Researcher: The target is adenylate kinase from Sphingomonas gei.

Target sequence: MSLRRAPKACRFASSPCCNMCSCILVFGVSGVGKTTACENYVARHPGFLFVSASALLKSIQAASAEELRTAKREQIIENQALLPDALKRYRLGRRNHRILLDAHAVIDNDRALVEVPVSVIGALEPTLLVLLEATPAEIAKRRSADARPRPLRDLQAIAREITAERTAVEAYGVQLGLDVAVATVGPHFSLDDILGR

Starting minibinder sequence: EEEEEEEDDDDDNEELRRLARRIAQKRRKKAEARFPGSTIVKVRLRRERSSDGGDSDGNEATYKVRFYFRSKKNPENTFYLRRYFRVRLR

Computed backbone of the complex, before any changes:
């Protein structure tokens, strides 16, 4: 299509491509290094802000992150459905920033893996889905303070979690028509390679 | 640095595959523009096996393309961009 119509109904037409209103979702299982990667990136890139899905939900609910995570399946889905409004509220006063949103495609509530519905992801209007990965052994090491992870059972559970996260994020990309950037988090990994300086 | 291309040899419909290549090439230009700090070093194009409805008449297929990137600043850092798209013959 042609020139300079606001295709997304961006009411702030002074934003030429609405990239200032965009968010990028960063996925990956707990322990993959999402927080470190995102914090390092925004520390060097003042046009971005980093926020987690759990922090957004806590801003509109009186619940701890642990209470949000361990809720029953239906409650988790209801809570995740609040994310688009929470992000909209967060953006008030921050409209000149792009957002890195730390997200999970699946949430482990200690009983099962609960998949976040694609409708929630779509309502966040992301411009890119980023999936960070590491081996089950690296994840286990990062999750454990003891350095004595239970070998096969724990590694198998982590592997299932990685597979579930990847499968869900892949499905989001297909269903929403979005690019999915997939990167392995190694010792010198930087989101600069994906998101630019 | 040299670019690699890789395709799935199991694709029975050459016309669909030819259209898929054309779409992937257009997508390549967008991918290059999106990640200017990295270069594409490999492209992989594969036809996805239809679940049920996609291969019923052989006129339509879903393809997956992966663009593998290497960072210009840190060549040990790589990532890939994955995109699905549908191809339909008239």
């Amino acid at each position: 299509m042609s020139l300079r119509r606001a295709p997304k109904a961006c009411r702030f037409a002074s934003s030429p491509c609405c990239n200032m209103c965009s968010c990028i979702l960063v996925f990956g299982v707990s322990g993959v290094g999402k927080t470190t990667a995102c914090e390092n990136y925004v520390a060097r890139h003042p046009g971005f802000l980093f926020v987690s899905a759990s922090a957004l939900l806590k801003s509109i609910q009186a619940a701890s992150a642990e209470e949000l995570r361990t809720a029953k399946r239906e409650q988790i889905i209801e809570n995740q459905a609040l994310l688009p409004d929470a992000l909209k509220r967060y953006r008030l006063g921050r409209r000149n920033h792009r957002i890195l949103l730390d997200a999970h495609a699946v949430i482990d509530n200690d009983r099962a893996l609960v998949e976040v519905p694609v409708s929630v992801i779509g309502a966040l209007e992301p411009t890119l889905l980023v999936l960070l990965e590491a081996t089950p052994a690296e994840i286990a090491k990062r999750r454990s303070a003891d350095a004595r992870p239970r070998p096969l059972r724990d590694l198998q559970a982590i592997a299932r979690e990685i597979t579930a996260e990847r499968t869900a994020v892949e499905a989001y990309g297909v269903q929403l028509g979005l690019d999915v950037a997939v990167a392995t988090v190694g010792p010198h990994f930087s989101l600069d390679d994906i998101l630019g300086r | 640095e040299e670019e690699e291309e890789e395709e799935d040899d199991d694709d029975d419909n050459e016309e669909l595959r030819r259209l898929a290549r054309r779409i992937a090439q257009k997508r390549r230009k967008k991918a290059e523009a999106r990640f200017p700090g990295s270069t594409i070093v490999k492209v992989r194009l594969r036809r996805e096996r239809s679940s049920d409805g996609g291969d019923s008449d052989g006129n339509e297929a879903t393809y997956k393309v992966r663009f593998y990137f290497r960072s210009k600043k840190n060549p040990e850092n790589t990532f890939y961009l994955r995109r699905y798209f549908r191809v339909r013959l008239r």

Modeller: Nothing here is measured; all structures and effects on binding are computed predictions.

Researcher: What does Ser71→Asn do in the binder's third strand?

Modeller: The mutant comes out behind the starting design in the prediction. Serine rests against the target's Asp193 and hydrogen-bonds to it. Asparagine keeps the bond but loses the close fit, so its longer side chain may suit this spot less well.

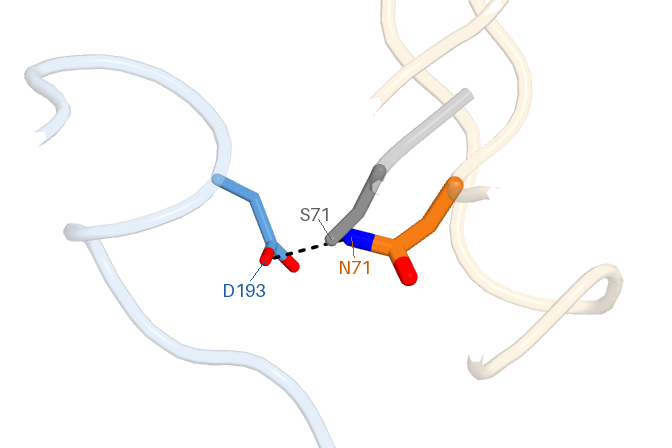
Ser71→Asn is shown with the old side chain in gray, the new one in orange and the target's Asp193 in blue. Throughout, dashed lines are the polar contacts of just the one model drawn; the text counts only contacts that most of the models share.

Researcher: And Phe79→Met, in the binder's fourth strand?

Modeller: The predicted effect is negative, so the starting design remains the running best. Phenylalanine lies across the target's Ala183, Asp193 and Ile194, whereas methionine misses Asp193. A flexible chain probably covers this patch less well than a flat ring.

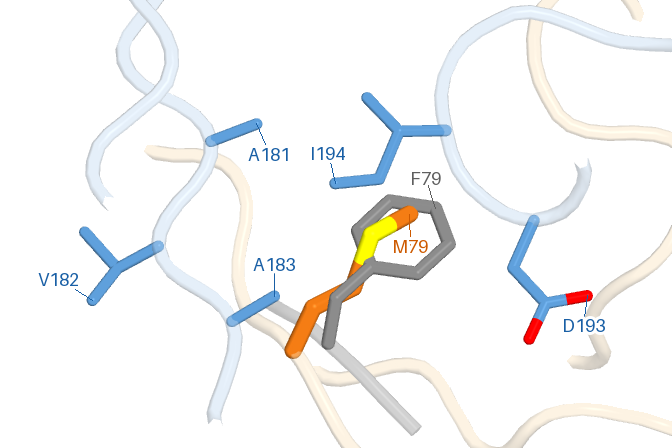
Phe79→Met is shown with the target's Ala183, Asp193 and Ile194.

Researcher: What about Arg82→Phe, further along that strand?

Modeller: It comes out about level in the prediction, and arginine stays. The salt bridge to the target's Glu170 goes, but the backbone hydrogen bond to its Val180 survives, and the ring adds nonpolar contact with Val180 and Val182. The binder's Lys64 also pairs with Glu170, so gains may offset the loss.

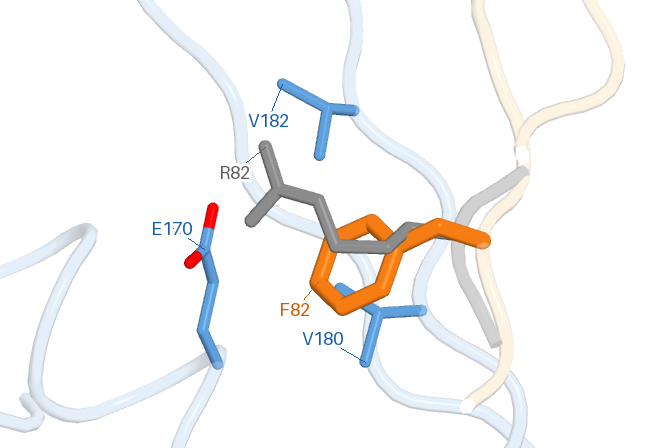
Arg82→Phe appears beside the target's Glu170, Val180 and Val182.

Researcher: How does the neighbouring mutation Leu81→Met fare?

Modeller: Its predicted effect is neutral, so leucine is retained. Leucine touches the target's Asp179 and Ala181, methionine only Asp179. That suggests some tolerance in how this position is filled.

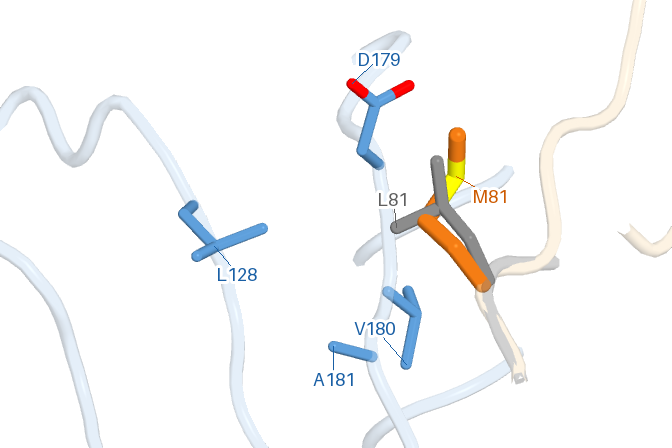
Leu81→Met is drawn with the target's Leu128, Asp179, Val180 and Ala181.

Researcher: What happens with Phe79→Arg?

Modeller: This mutant falls far behind the running best in the prediction. No reliable bound arrangement emerges, so there are no new contacts to describe. A charged group is plausibly a poor replacement for a ring lying on the target's nonpolar Ala183 and Ile194.

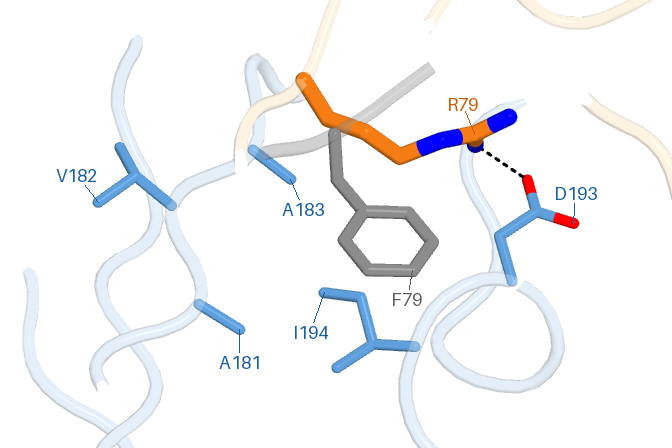
Phe79→Arg is shown with the target's Ala183, Asp193 and Ile194.

Researcher: And Phe79→Lys?

Modeller: The predicted effect is strongly negative. Lysine still reaches the target's Ala183 and Asp193 but loses Ile194, and the binder's Ser71 loses its hydrogen bond to Asp193. A positive charge near that aspartate apparently cannot make up for the ring.

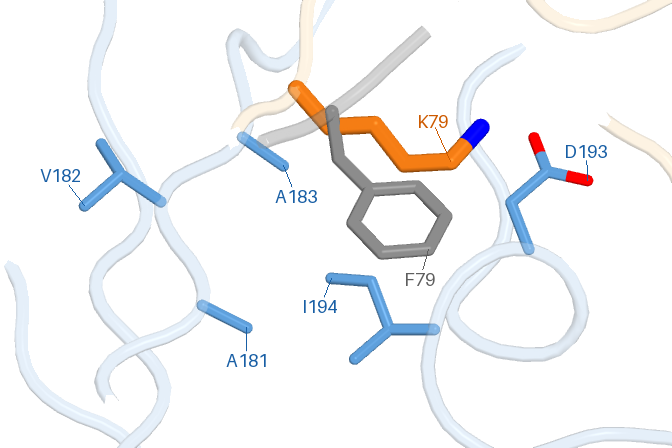
Lysine and phenylalanine are compared for Phe79→Lys beside the target's Ala183, Asp193 and Ile194.

Researcher: What does Phe35→Arg do, in a binder loop?

Modeller: It comes out ahead in the prediction and becomes the running best. Phenylalanine simply leans on the target's Ile194; arginine keeps that contact and adds a hydrogen bond to its backbone. The gain may come from combining a long hydrocarbon stem with a tip that donates hydrogen bonds. Elsewhere, the binder's Tyr80 gains a hydrogen bond to the target's Arg166, while the binder's Arg34 lets go of the target's Leu128 and Asp179.

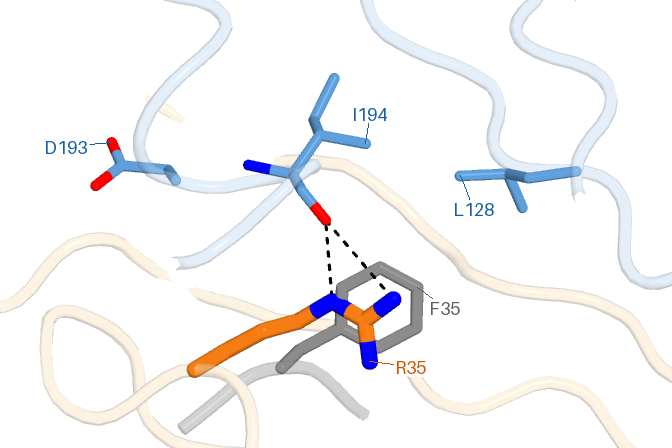
Phe35→Arg appears with the target's Leu128, Asp193 and Ile194.

Researcher: With Arg35 in place, what about the binder loop mutation Asn77→Ser?

Modeller: The prediction is essentially unchanged, and asparagine stays. Its hydrogen bond to the backbone of the target's His188 disappears, and serine only grazes the target's Phe189 and Asp193. That bond seems to contribute little by itself.

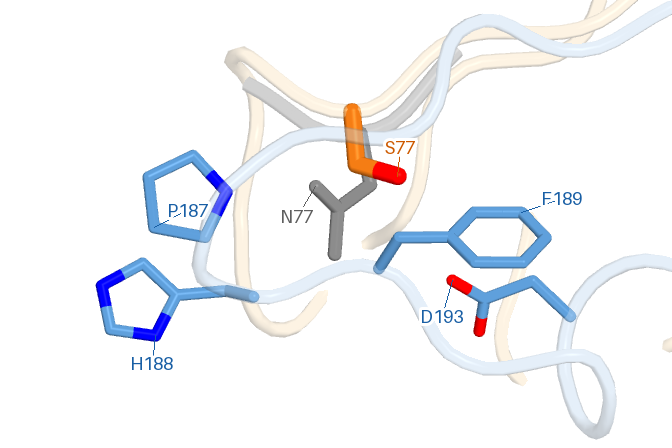
Asn77→Ser is drawn near the target's His188, Phe189 and Asp193.

Researcher: And Arg34→Lys, in the binder's helix?

Modeller: The predicted effect is neutral, and the mutation is not kept. In the running best, arginine only brushes the target's Gly196 and Arg197, and lysine brushes Gly196. The binder's Tyr80 loses its bond to the target's Arg166 without evident cost.

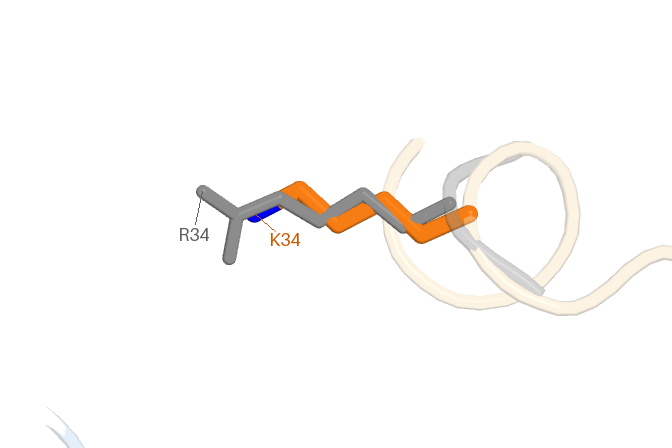
Arg34→Lys is shown with no target residue close enough to draw.

Researcher: How does Ser38→Phe fare in the binder's second strand?

Modeller: It lands behind the running best in the prediction. Serine hardly reaches the target's Asp193, while phenylalanine presses against it. The binder's Arg35 and Asn77 gain hydrogen bonds to that residue, but Ser71 loses its own. The bulky ring may disturb a more favorable arrangement around the aspartate.

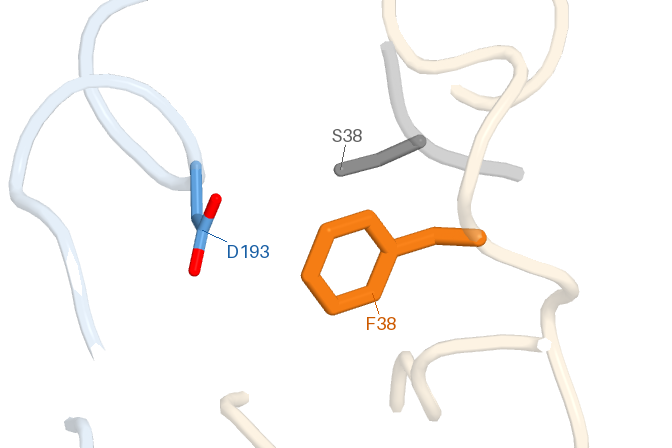
Ser38→Phe appears beside the target's Asp193.

Researcher: What about Phe79→Leu, back in the fourth strand?

Modeller: The predicted effect is negative, and large. Leucine keeps contact with the target's Ala183 and Ile194 but not Asp193. The binder's Thr78 gains hydrogen bonds to the target's Thr184, while the binder's Ser71, Asn77 and Tyr80 lose theirs to Asp193, His188 and Arg166, respectively. Being hydrophobic is apparently not enough at position 79; shape seems to matter too.

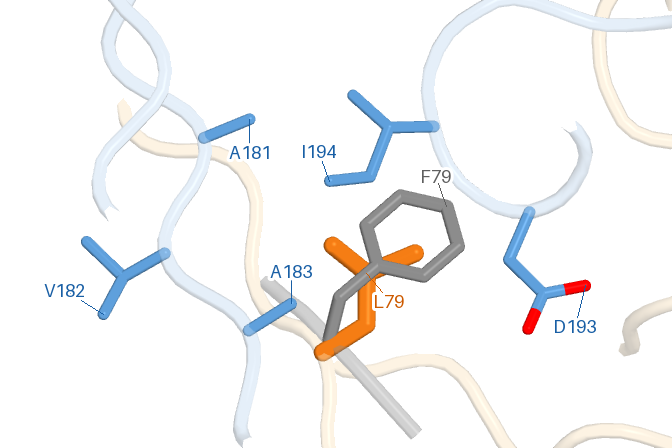
Phe79→Leu is shown against the target's Ala183, Asp193 and Ile194.

Researcher: And Arg46→Lys, in the binder's second strand?

Modeller: Mutant and running best come out about even in the prediction, so arginine remains. Neither side chain makes lasting contact with the target, and the charge is conserved.

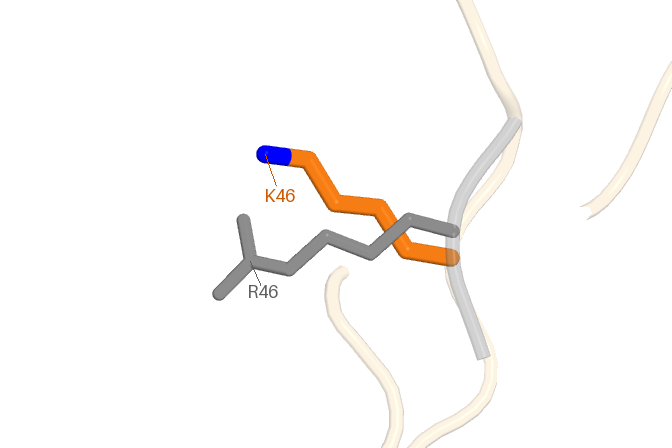
Arg46→Lys is drawn without target residues, as none is near enough.

Researcher: What does Tyr84→Ala do in the binder's fourth strand?

Modeller: The predicted effect is positive, and this mutant, which also carries Arg35, becomes the running best. Both tyrosine and alanine touch the target's Val174, so the contacts do not explain the gain. They suggest only that a methyl group is enough here.

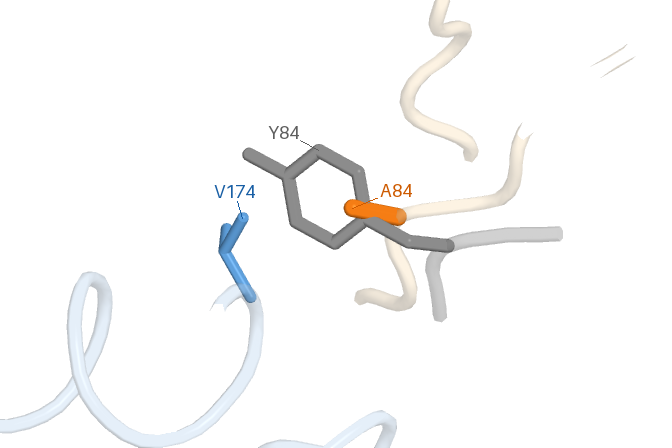
Tyr84→Ala appears next to the target's Val174.

Researcher: How does Ser71→Asn fare on this background?

Modeller: Once again it comes out behind in the prediction. Asparagine keeps the hydrogen bond to the target's Asp193 and this time adds close contact with it, while the binder's Arg83 loses touch with the target's Leu178. Lost contact with Asp193 therefore cannot explain both results; the extra size is a more plausible common cause.

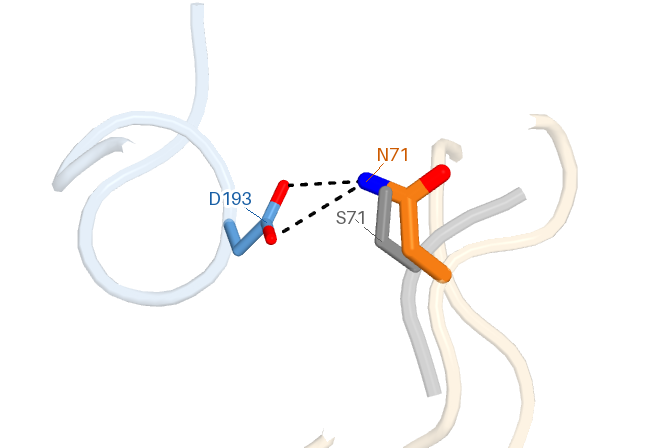
Ser71→Asn is drawn with the target's Asp193.

Researcher: What happens with Phe79→Trp?

Modeller: The predicted effect is roughly neutral, and phenylalanine stays. Tryptophan covers the same target residues, Ala183, Asp193 and Ile194, and extends to Ala181. Since methionine, leucine, lysine and arginine all fall behind, a broad aromatic face seems to be what suits this patch.

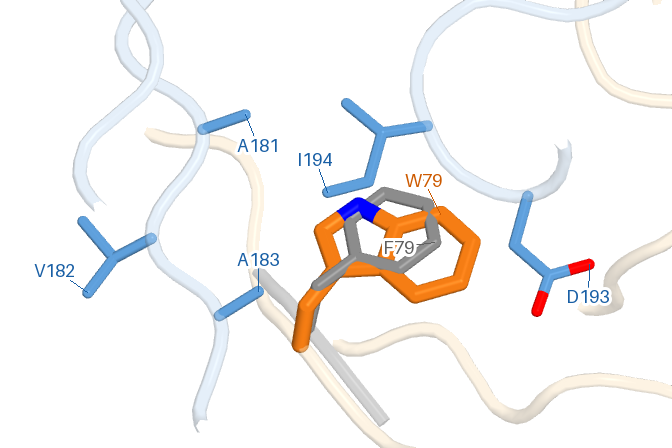
Phe79→Trp is shown with the target's Ala181, Ala183, Asp193 and Ile194.

Researcher: And Ser71→His?

Modeller: The prediction puts it behind the running best. Histidine loses serine's hydrogen bond to the target's Asp193 and makes only glancing contact there. The binder's Arg83 also loses its bond to the backbone of the target's Gly177. As with asparagine, a larger side chain may be hard to accommodate without shifting other contacts.

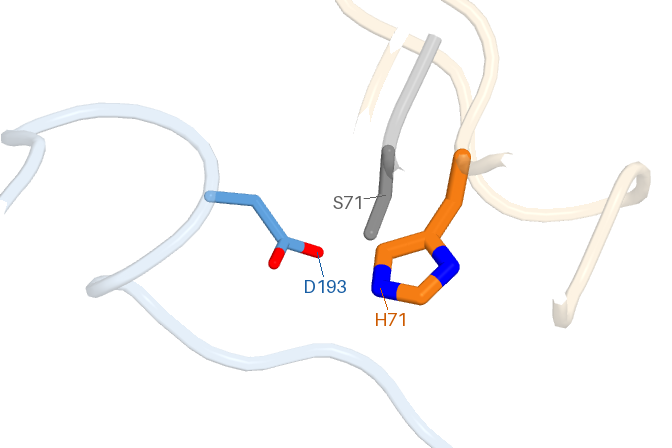
Ser71→His appears beside the target's Asp193.

Researcher: Which design is best overall?

Modeller: The one carrying Phe35→Arg and Tyr84→Ala. It comes out far ahead of the start in the prediction, and its interface is modelled with confidence.

Final sequence: EEEEEEEDDDDDNEELRRLARRIAQKRRKKAEARRPGSTIVKVRLRRERSSDGGDSDGNEATYKVRFYFRSKKNPENTFYLRRAFRVRLR

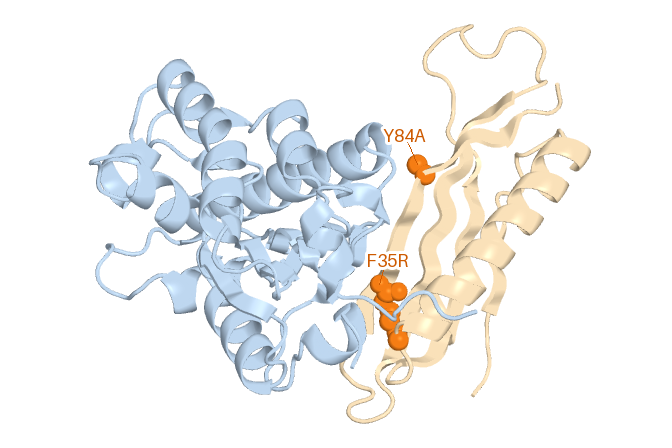
The whole final complex shows the target in pale blue and the binder in pale orange, with the side chains from Phe35→Arg and Tyr84→Ala as orange spheres.

Researcher: So what does this target want from a binder?

Modeller: The predictions favor a binder strand that pairs with the target's own, with the backbones of the binder's Tyr80 and Arg82 hydrogen-bonded to the target's Val182 and Val180. On that binder strand, position 79 calls for an aromatic ring, phenylalanine or tryptophan, over the target's Ala183, Asp193 and Ile194. Alanine is preferred to tyrosine at 84, while 81 tolerates methionine and 82 phenylalanine. The binder's Arg83 forms a salt bridge with the target's Asp179, though no mutant tests its worth.

Beyond that strand, the predictions favor arginine at binder position 35, bonding to the backbone of the target's Ile194, and a small serine at 71, bonding to its Asp193. They argue against positively charged or aliphatic side chains at 79, and against crowding the target's Asp193 with asparagine or histidine at 71 or phenylalanine at 38.